Biochemist: The target is an excisionase family DNA-binding protein from Bacteroidota: MADGRTVQITSFSKEMSTQEAAELLVVSRSHLVKLLEMGKIPYRKVGAHRRVLLEDVRKYEITLRKIRKKTLDKLSREAQEIGLGY

The starting design is a 92-residue minibinder: HNLLHELEGMGVLEVVDHFLEEREELLKKLKKDASEKAIKKILKTVNDYIKVFEKKLKKQPEDFRKEHQPFLDVMKNFKKFIERALKRVEAQ

Modelled complex:
């Protein structure tokens, strides 16, 4: 019977392969593996395979978007200051 | 393998990230060797990025294209910077 007195919302961590993570980030699998080796995304080994959490991949995606935007703003500002962007 | 082939195998945003890193290396090369030949080689490299990124971006949905168009603009602005450097060397 569903307990109408309390509702527990449990989060669960979805694991994915390196290929699946690469597809989500829109990068090659070899690039994704490089990111793991650099320590950019947490992973664990299951036998010979690497597994990553969906939440960690999403967190990294948000970080990438922030970095790209910050770099874009810097480079666009520099171009305007020297008259390249008009 | 040449750069163009390598870039064509990348994801669209991977090309952006690769360019941003390579841009820093190209600036180092320009600082080290500002000969006409070296600058033309850098210009070719930048043109390869623009060609591949523009092609991949055109295949994306409109919202994605609008969000990431400024990176194409950054690539083109860097190209203009390199072209100005070439012009100065050719005028000597």
């Amino acid at each position: 019977m569903a307990d109408g007195r309390t509702v527990q919302i449990t989060s669960f961590s979805k694991e994915m392969s390196t290929q699946e993570a690469a597809e989500l980030l829109v990068v090659s699998r070899s690039h994704l593996v490089k990111l793991l080796e650099m320590g950019k995304i947490p992973y664990r080994k299951v036998g010979a395979h690497r597994r990553v959490l969906l939440e960690d991949v999403r967190k990294y995606e948000i970080t990438l978007r922030k970095i790209r935007k910050k770099t874009l703003d810097k480079l666009s500002r520099e171009a305007q200051e020297i008259g390249l962007g008009y | 393998h040449n750069l163009l082939h390598e870039l064509e195998g990348m994801g669209v945003l991977e090309v952006v990230d690769h360019f941003l890193e390579e841009r820093e290396e190209l600036l180092k090369k320009l600082k080290k060797d500002a000969s006409e030949k070296a600058i033309k080689k850098i210009l070719k490299t930048v043109n390869d990025y623009i060609k591949v990124f523009e092609k991949k971006l055109k295949k994306q949905p409109e919202d994605f294209r609008k969000e990431h168009q400024p990176f194409l603009d950054v690539m083109k602005n860097f190209k203009k910077f390199i072209e100005r450097a070439l012009k100065r060397v050719e005028a000597q």

How does it sit?

Structural biologist: Its second and fourth helices face the target. Binder Glu14 hydrogen-bonds to target Ser28, while binder Asp17 and Glu67 form salt bridges with target Arg68 and Arg65. Binder Leu20, Phe71 and Val74 lie along the target helix bearing Thr71, Leu72 and Leu75. These structures and all the binding effects are computed, not measured. Each mutant is compared with the template, the best design so far.

Biochemist: Could Leu13→Glu with Phe71→Asp weaken the interaction?

Structural biologist: Yes, it is predicted to. Both original side chains pack against target Arg68, and Phe71 also meets target Leu72. The mutant has no reliable placement, perhaps because burying carboxylates there is costly.

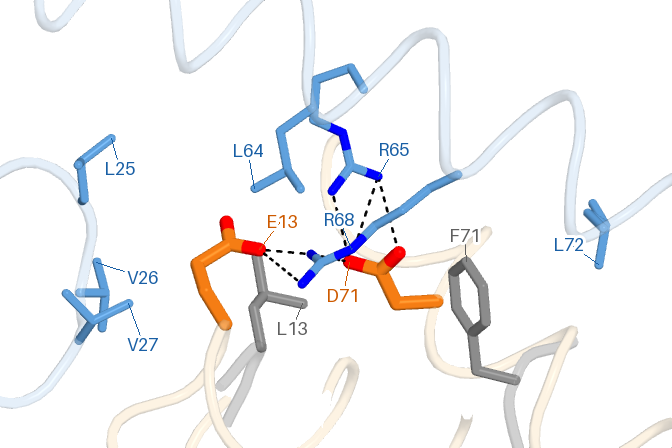
Leu13→Glu and Phe71→Asp near target Arg68 and Leu72, with old side chains gray, new ones orange and target residues blue. The close-ups each come from a single predicted structure, whose polar contacts are dashed; a bond that most other predictions lack is treated as absent in the text.

Biochemist: Stronger or weaker with Leu27→Phe and Gln60→Arg?

Structural biologist: Stronger, in the prediction, so this becomes the template. Position 27 makes no consistent contact either way. Arg60, in a binder loop, now grazes target Val26, and binder Arg84 gains a hydrogen bond to the backbone of target Gly83. Neither edit can be credited alone.

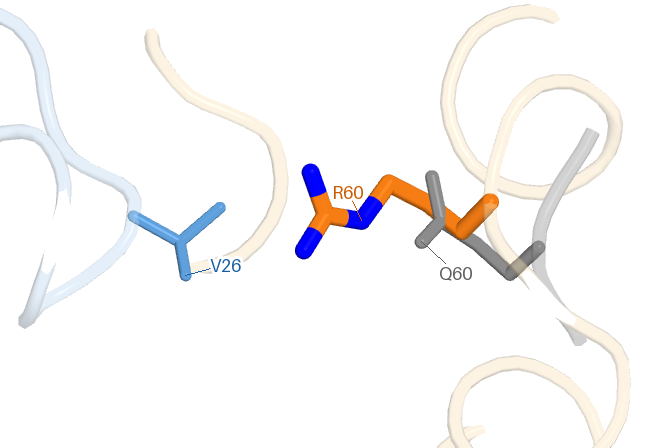
Gln60→Arg beside target Val26.

Biochemist: Would Val12→Ala, Glu24→Ala and Phe71→His bind better or worse than that?

Structural biologist: Better, as modelled, and all three carry forward. Ala12 trades packing on target Val26 for a backbone-to-backbone hydrogen bond with it; a smaller side chain may let the chains approach. Position 24 loses a faint contact with target Leu75, while His71 keeps a ring against target Arg68 and Leu72.

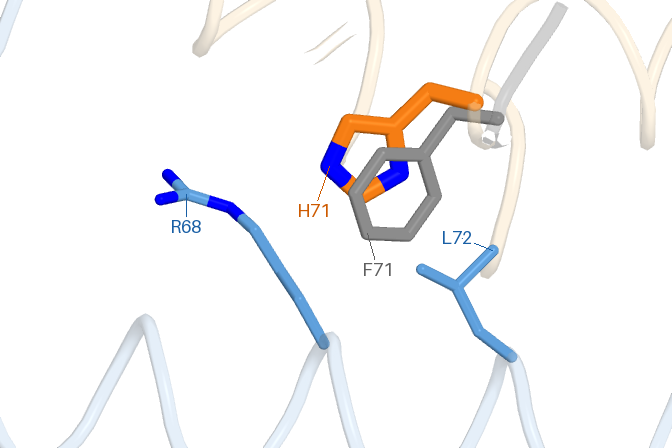
Phe71→His with target Arg68 and Leu72.

Biochemist: A colleague thinks Glu14→Tyr with Glu67→Leu binds more poorly. Is that so?

Structural biologist: Yes, far more poorly by prediction, with no dependable pose. Glu14 hydrogen-bonds to target Ser28, including its backbone, and Glu67 pairs with target Arg65. Removing both carboxylates probably costs two polar anchors.

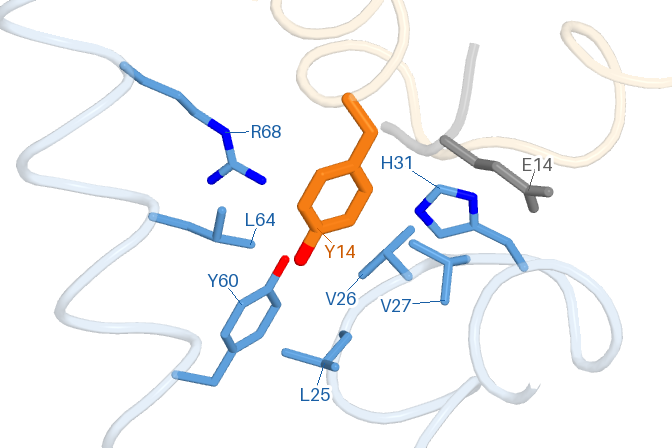
Glu14→Tyr near target Val27 and His31.

Biochemist: Do Leu13→Phe and Leu20→Phe make the association less stable?

Structural biologist: Yes, the computed association is much less stable. Yet Phe13 keeps its contacts with target Val26 and Arg68, and Phe20 adds target Leu75 to Thr71. Crowding is possible, but the contacts don't explain the loss.

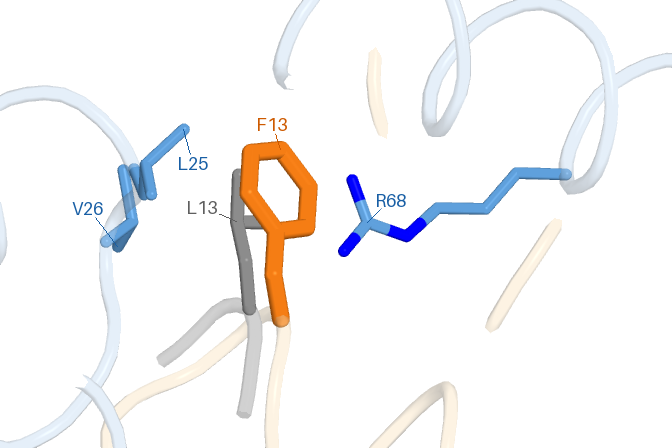
Leu13→Phe with target Val26 and Arg68.

Biochemist: Is Leu20→Asn with Asn77→Phe deleterious?

Structural biologist: Yes, severely so in the prediction, and the binder's position becomes uncertain. In the template, Leu20 rests on target Thr71 and Asn77 on target Tyr86. Asparagine may be too short and polar to replace leucine, or phenylalanine too bulky at 77.

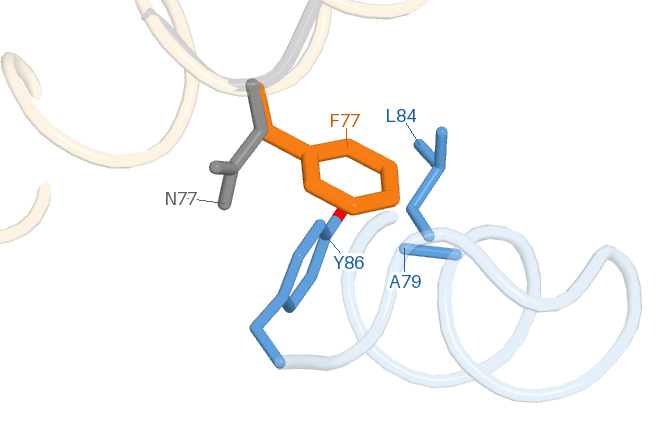
Asn77→Phe overlaid on the template's pose, near target Leu84 and Tyr86.

Biochemist: Could Gly9→Asn, Gly11→Tyr and Asn77→Tyr weaken binding?

Structural biologist: Yes, a large weakening is expected, and no clear pose emerges. Gly9 brushes target Ser28, and Gly11, in a binder loop, skims target Val26 through Ser28. Side chains may not fit so close to that stretch, though Asn77's contact with target Tyr86 is also at stake.

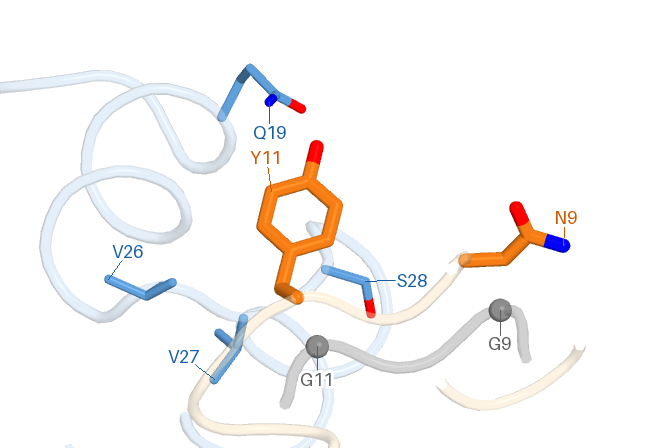
Gly11→Tyr and Gly9→Asn near target Val26, Val27 and Ser28.

Biochemist: Which word fits Val16→Pro with Arg23→Tyr, stronger or weaker?

Structural biologist: Weaker, by a wide predicted margin. Tyr23 still lies on target Leu75 but lacks arginine's salt bridge to target Glu78. Pro16 loses a light contact with target Arg68 and, having no backbone NH, may also distort the binder's second helix.

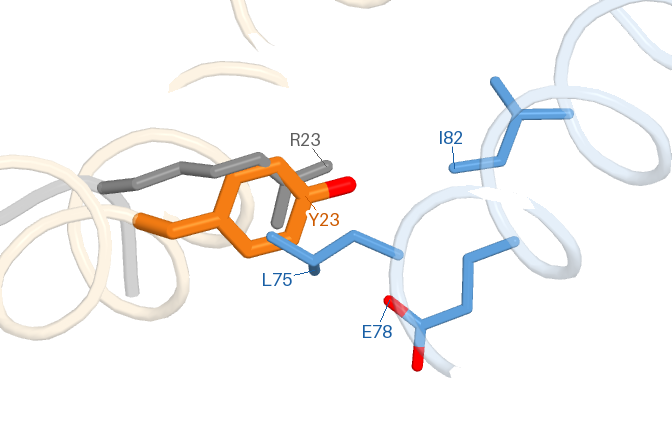
Arg23→Tyr with target Leu75 and Glu78.

Biochemist: Would Arg23→Gln, Glu67→Met and Pro70→Ile bind better or worse?

Structural biologist: Much worse, computationally, with no trustworthy placement. Pro70 only grazes target Leu72, but Arg23 and Glu67 form salt bridges to target Glu78 and Arg65. Neutral replacements cannot supply those charge pairs, which seems the likelier cause.

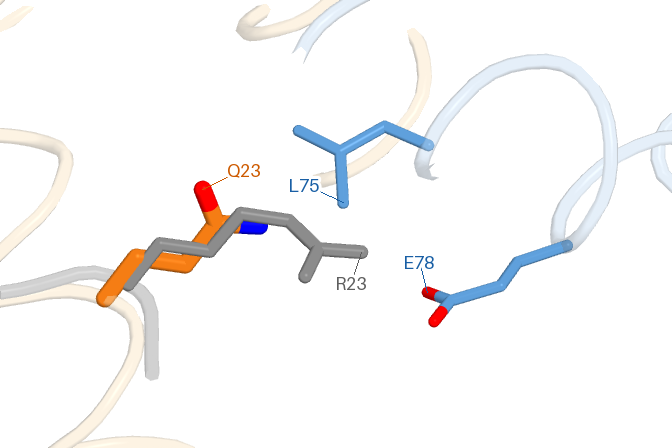
Arg23→Gln overlaid on the template's pose, near target Leu75 and Glu78.

Biochemist: My colleague suspects Ala12→Glu with Leu13→Val binds more poorly. Do you agree?

Structural biologist: The prediction agrees, and the drop is large. Glu12 packs on target Val26 but loses the backbone hydrogen bond. Val13 keeps its own bond to Val26 while no longer reaching target Arg68. The missing bond may matter, as may valine's poor fit to helices.

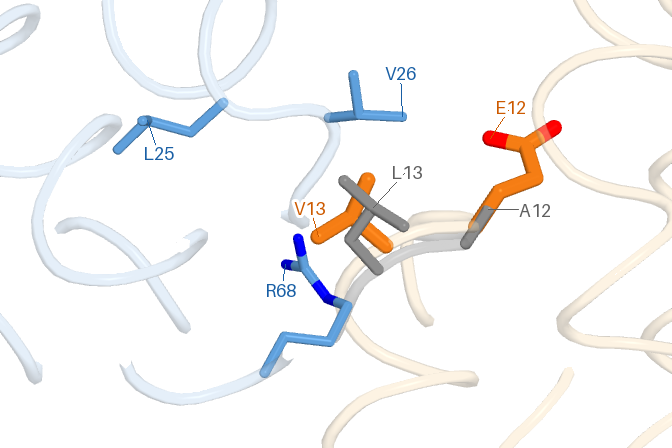
Leu13→Val and Ala12→Glu near target Val26 and Arg68.

Biochemist: Do Leu13→Ala and Phe19→Tyr make the association less stable?

Structural biologist: No, it is predicted to become more stable, and this is the new template. Ala13 keeps the backbone bond and packing with target Val26. It gives up target Arg68, which binder Leu20 now meets. Position 19 has no lasting target contact before or after. A small, helix-friendly residue may suit 13, though Tyr19 could contribute indirectly.

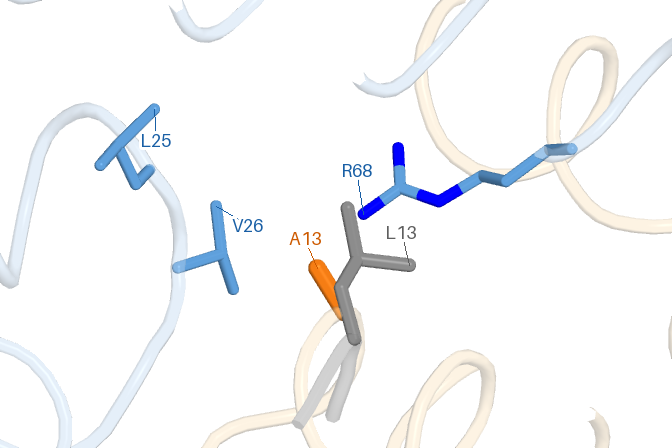
Leu13→Ala with target Val26 and Arg68.

Biochemist: Are Arg23→Asn, Phe64→Val and Phe81→Ala deleterious together?

Structural biologist: Yes, the modelled binding is weaker. Asn23 keeps target Leu75 but loses the salt bridge to target Glu78. Val64 and Ala81 still touch target Val26 and Ile82, respectively, with smaller side chains. Binder His71 leaves target Arg68, and binder Glu67 nears the like-charged target Glu61. A new salt bridge from binder Arg60 to target Glu23 apparently cannot compensate.

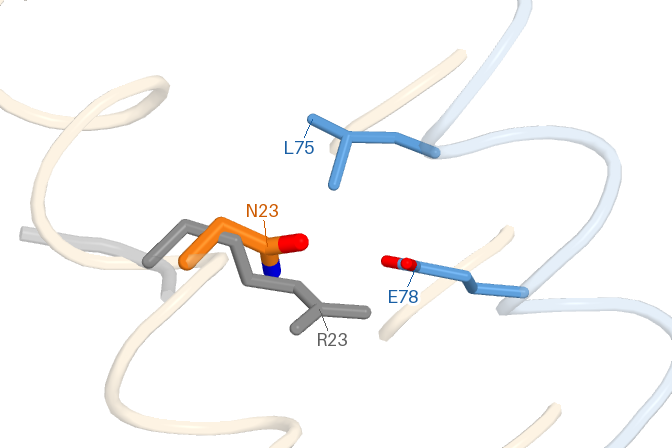
Arg23→Asn with target Leu75 and Glu78.

Biochemist: Could Gly11→Arg, Glu14→Lys and Phe64→Tyr weaken the interaction?

Structural biologist: Yes, greatly, according to the prediction, which finds no convincing pose. Gly11, Glu14 and Phe64 all border the target loop from Val26 to Ser28. Lysine cannot accept hydrogen bonds as Glu14 does, and arginine may crowd the space glycine leaves.

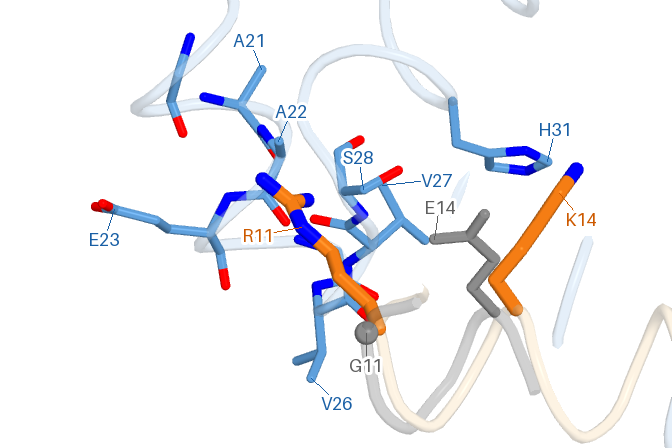
Glu14→Lys and Gly11→Arg overlaid on the template's pose, near target Val26, Ser28 and His31.

Biochemist: Stronger or weaker for Glu14→Asn, Asp17→Glu and Phe81→Trp?

Structural biologist: Far weaker, as computed, and the placement is unresolved. Asn14 may fall short of target Ser28, Glu17 may be too long for aspartate's pairing with target Arg68, and Trp81 adds bulk by target Ile82. Similar chemistry need not preserve geometry.

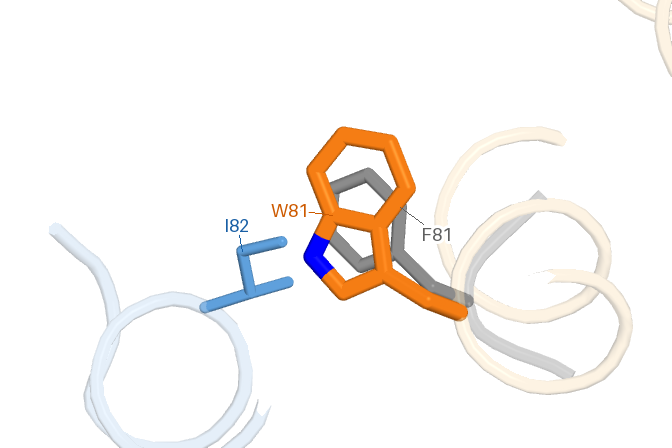
Phe81→Trp overlaid on the template's pose, beside target Ile82.

Biochemist: Would Gly11→Val with Glu67→Tyr bind better or worse?

Structural biologist: Much worse, in the model. Tyr67 packs on target Arg65 without the salt bridge. Val11 packs on target Val27, but binder Ala12 and Ala13 both lose their backbone bonds to target Val26. That suggests valine wedges the chains apart.

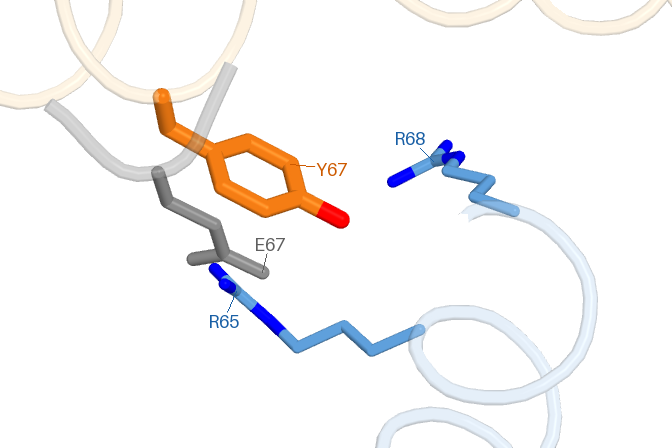
Glu67→Tyr with target Arg65 and Arg68.

Biochemist: Is my colleague right that Glu14→Tyr, Arg23→Gln and His71→Arg bind more poorly?

Structural biologist: Yes, predicted binding falls sharply, and no pose is well supported. The edits remove the groups that engage target Ser28 and Glu78, and put a positive charge where His71 meets target Arg68. Any of these could be responsible.

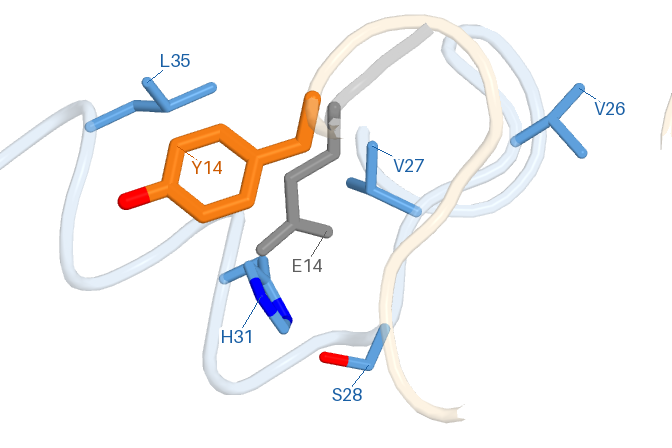
Glu14→Tyr near target Val27, Ser28 and His31.

Biochemist: Do Ala12→Arg, Leu20→Ile and Arg84→Phe make the association less stable?

Structural biologist: Yes, far less stable by prediction, with the binder's position in doubt. Arg84 only brushes target Gly83. More plausibly, a long residue at 12 hinders the backbone bond to target Val26, or isoleucine's branching fits poorly where Leu20 meets target Arg68 and Thr71.

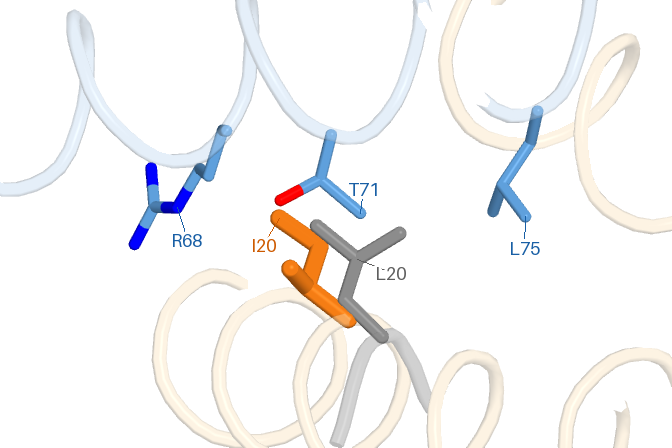
Leu20→Ile near target Arg68 and Thr71.

Biochemist: Is Asp17→Ala with Arg84→Glu deleterious?

Structural biologist: Yes, it is expected to be highly deleterious, and it yields no credible pose. Alanine cannot form Asp17's salt bridge with target Arg68. That is the likelier cause, since Arg84's contact is slight, although the charge reversal may contribute.

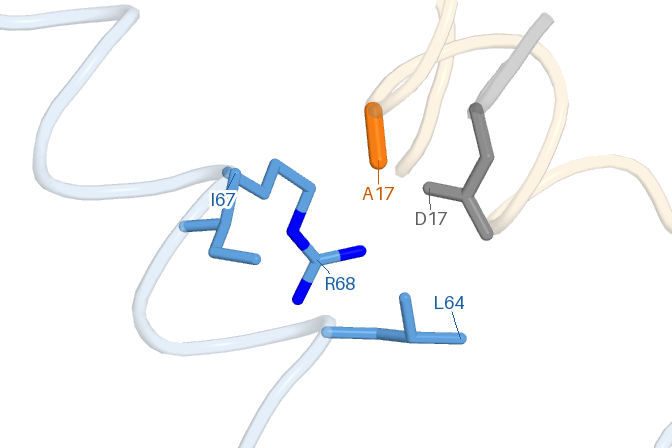
Asp17→Ala near target Leu64 and Arg68.

Biochemist: Could Ala13→Gly with Leu26→Ala weaken the interaction?

Structural biologist: Yes, the predicted weakening is large. Gly13 keeps the backbone bond to target Val26 and gains one to target Arg68, but no longer packs on Val26. Binder Arg23 loses its salt bridge, and binder His71 leaves target Arg68. Position 26 has no regular target contact either way, so both edits may loosen the binder's second helix.

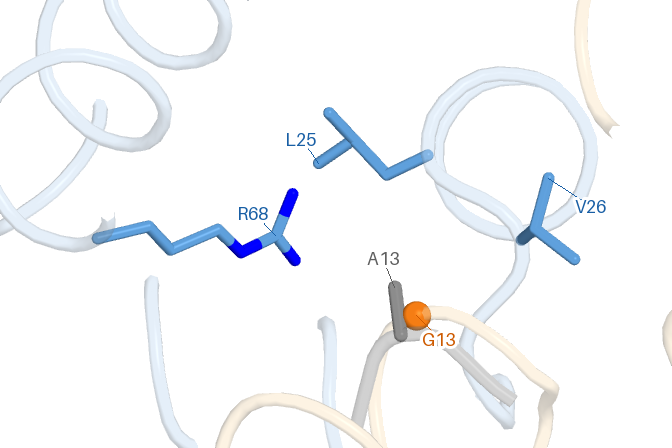
Ala13→Gly with target Val26 and Arg68.

Biochemist: Which design comes out best overall?

Structural biologist: The template carrying Val12→Ala, Leu13→Ala, Phe19→Tyr, Glu24→Ala, Leu27→Phe, Gln60→Arg and Phe71→His. It has a confidently modelled interface and is predicted to bind far better than the start.

Its sequence is: HNLLHELEGMGAAEVVDHYLEERAELFKKLKKDASEKAIKKILKTVNDYIKVFEKKLKKRPEDFRKEHQPHLDVMKNFKKFIERALKRVEAQ

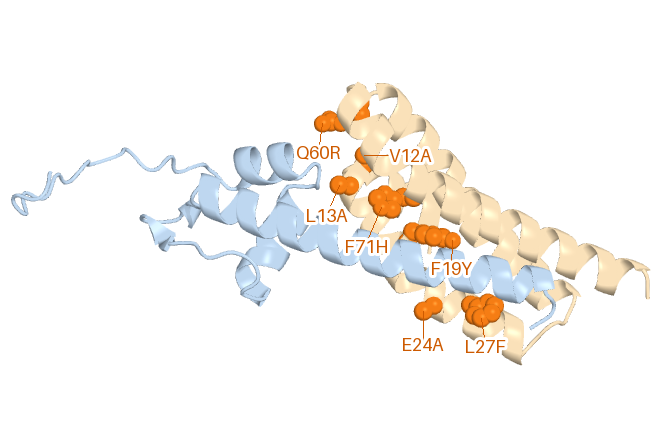
The final complex, with the target pale blue, the binder pale orange and side chains that differ from the start as orange spheres.

Biochemist: So what does this target want from a binder?

Structural biologist: The predictions favor a close approach to the target's Val26–Ser28 loop: glycine at binder position 11, alanines at 12 and 13 bonding through their backbones to Val26, and Glu14 hydrogen-bonding to Ser28. They also favor three salt bridges, from binder Asp17, Arg23 and Glu67 to target Arg68, Glu78 and Arg65, respectively.

Packing completes the interface. Binder Leu20 meets target Arg68 and Thr71, binder His71 and Val74 meet target Leu72, binder Phe64 meets target Val26, and binder Phe27 and Phe81 meet target Ile82.

Because the edits come in groups, each preference is an inference. Still, the predictions argue against bulk at binder positions 11 to 13, replacing Glu14 or the salt-bridging residues, putting aspartate or arginine at 71, and introducing proline or glycine into the second helix.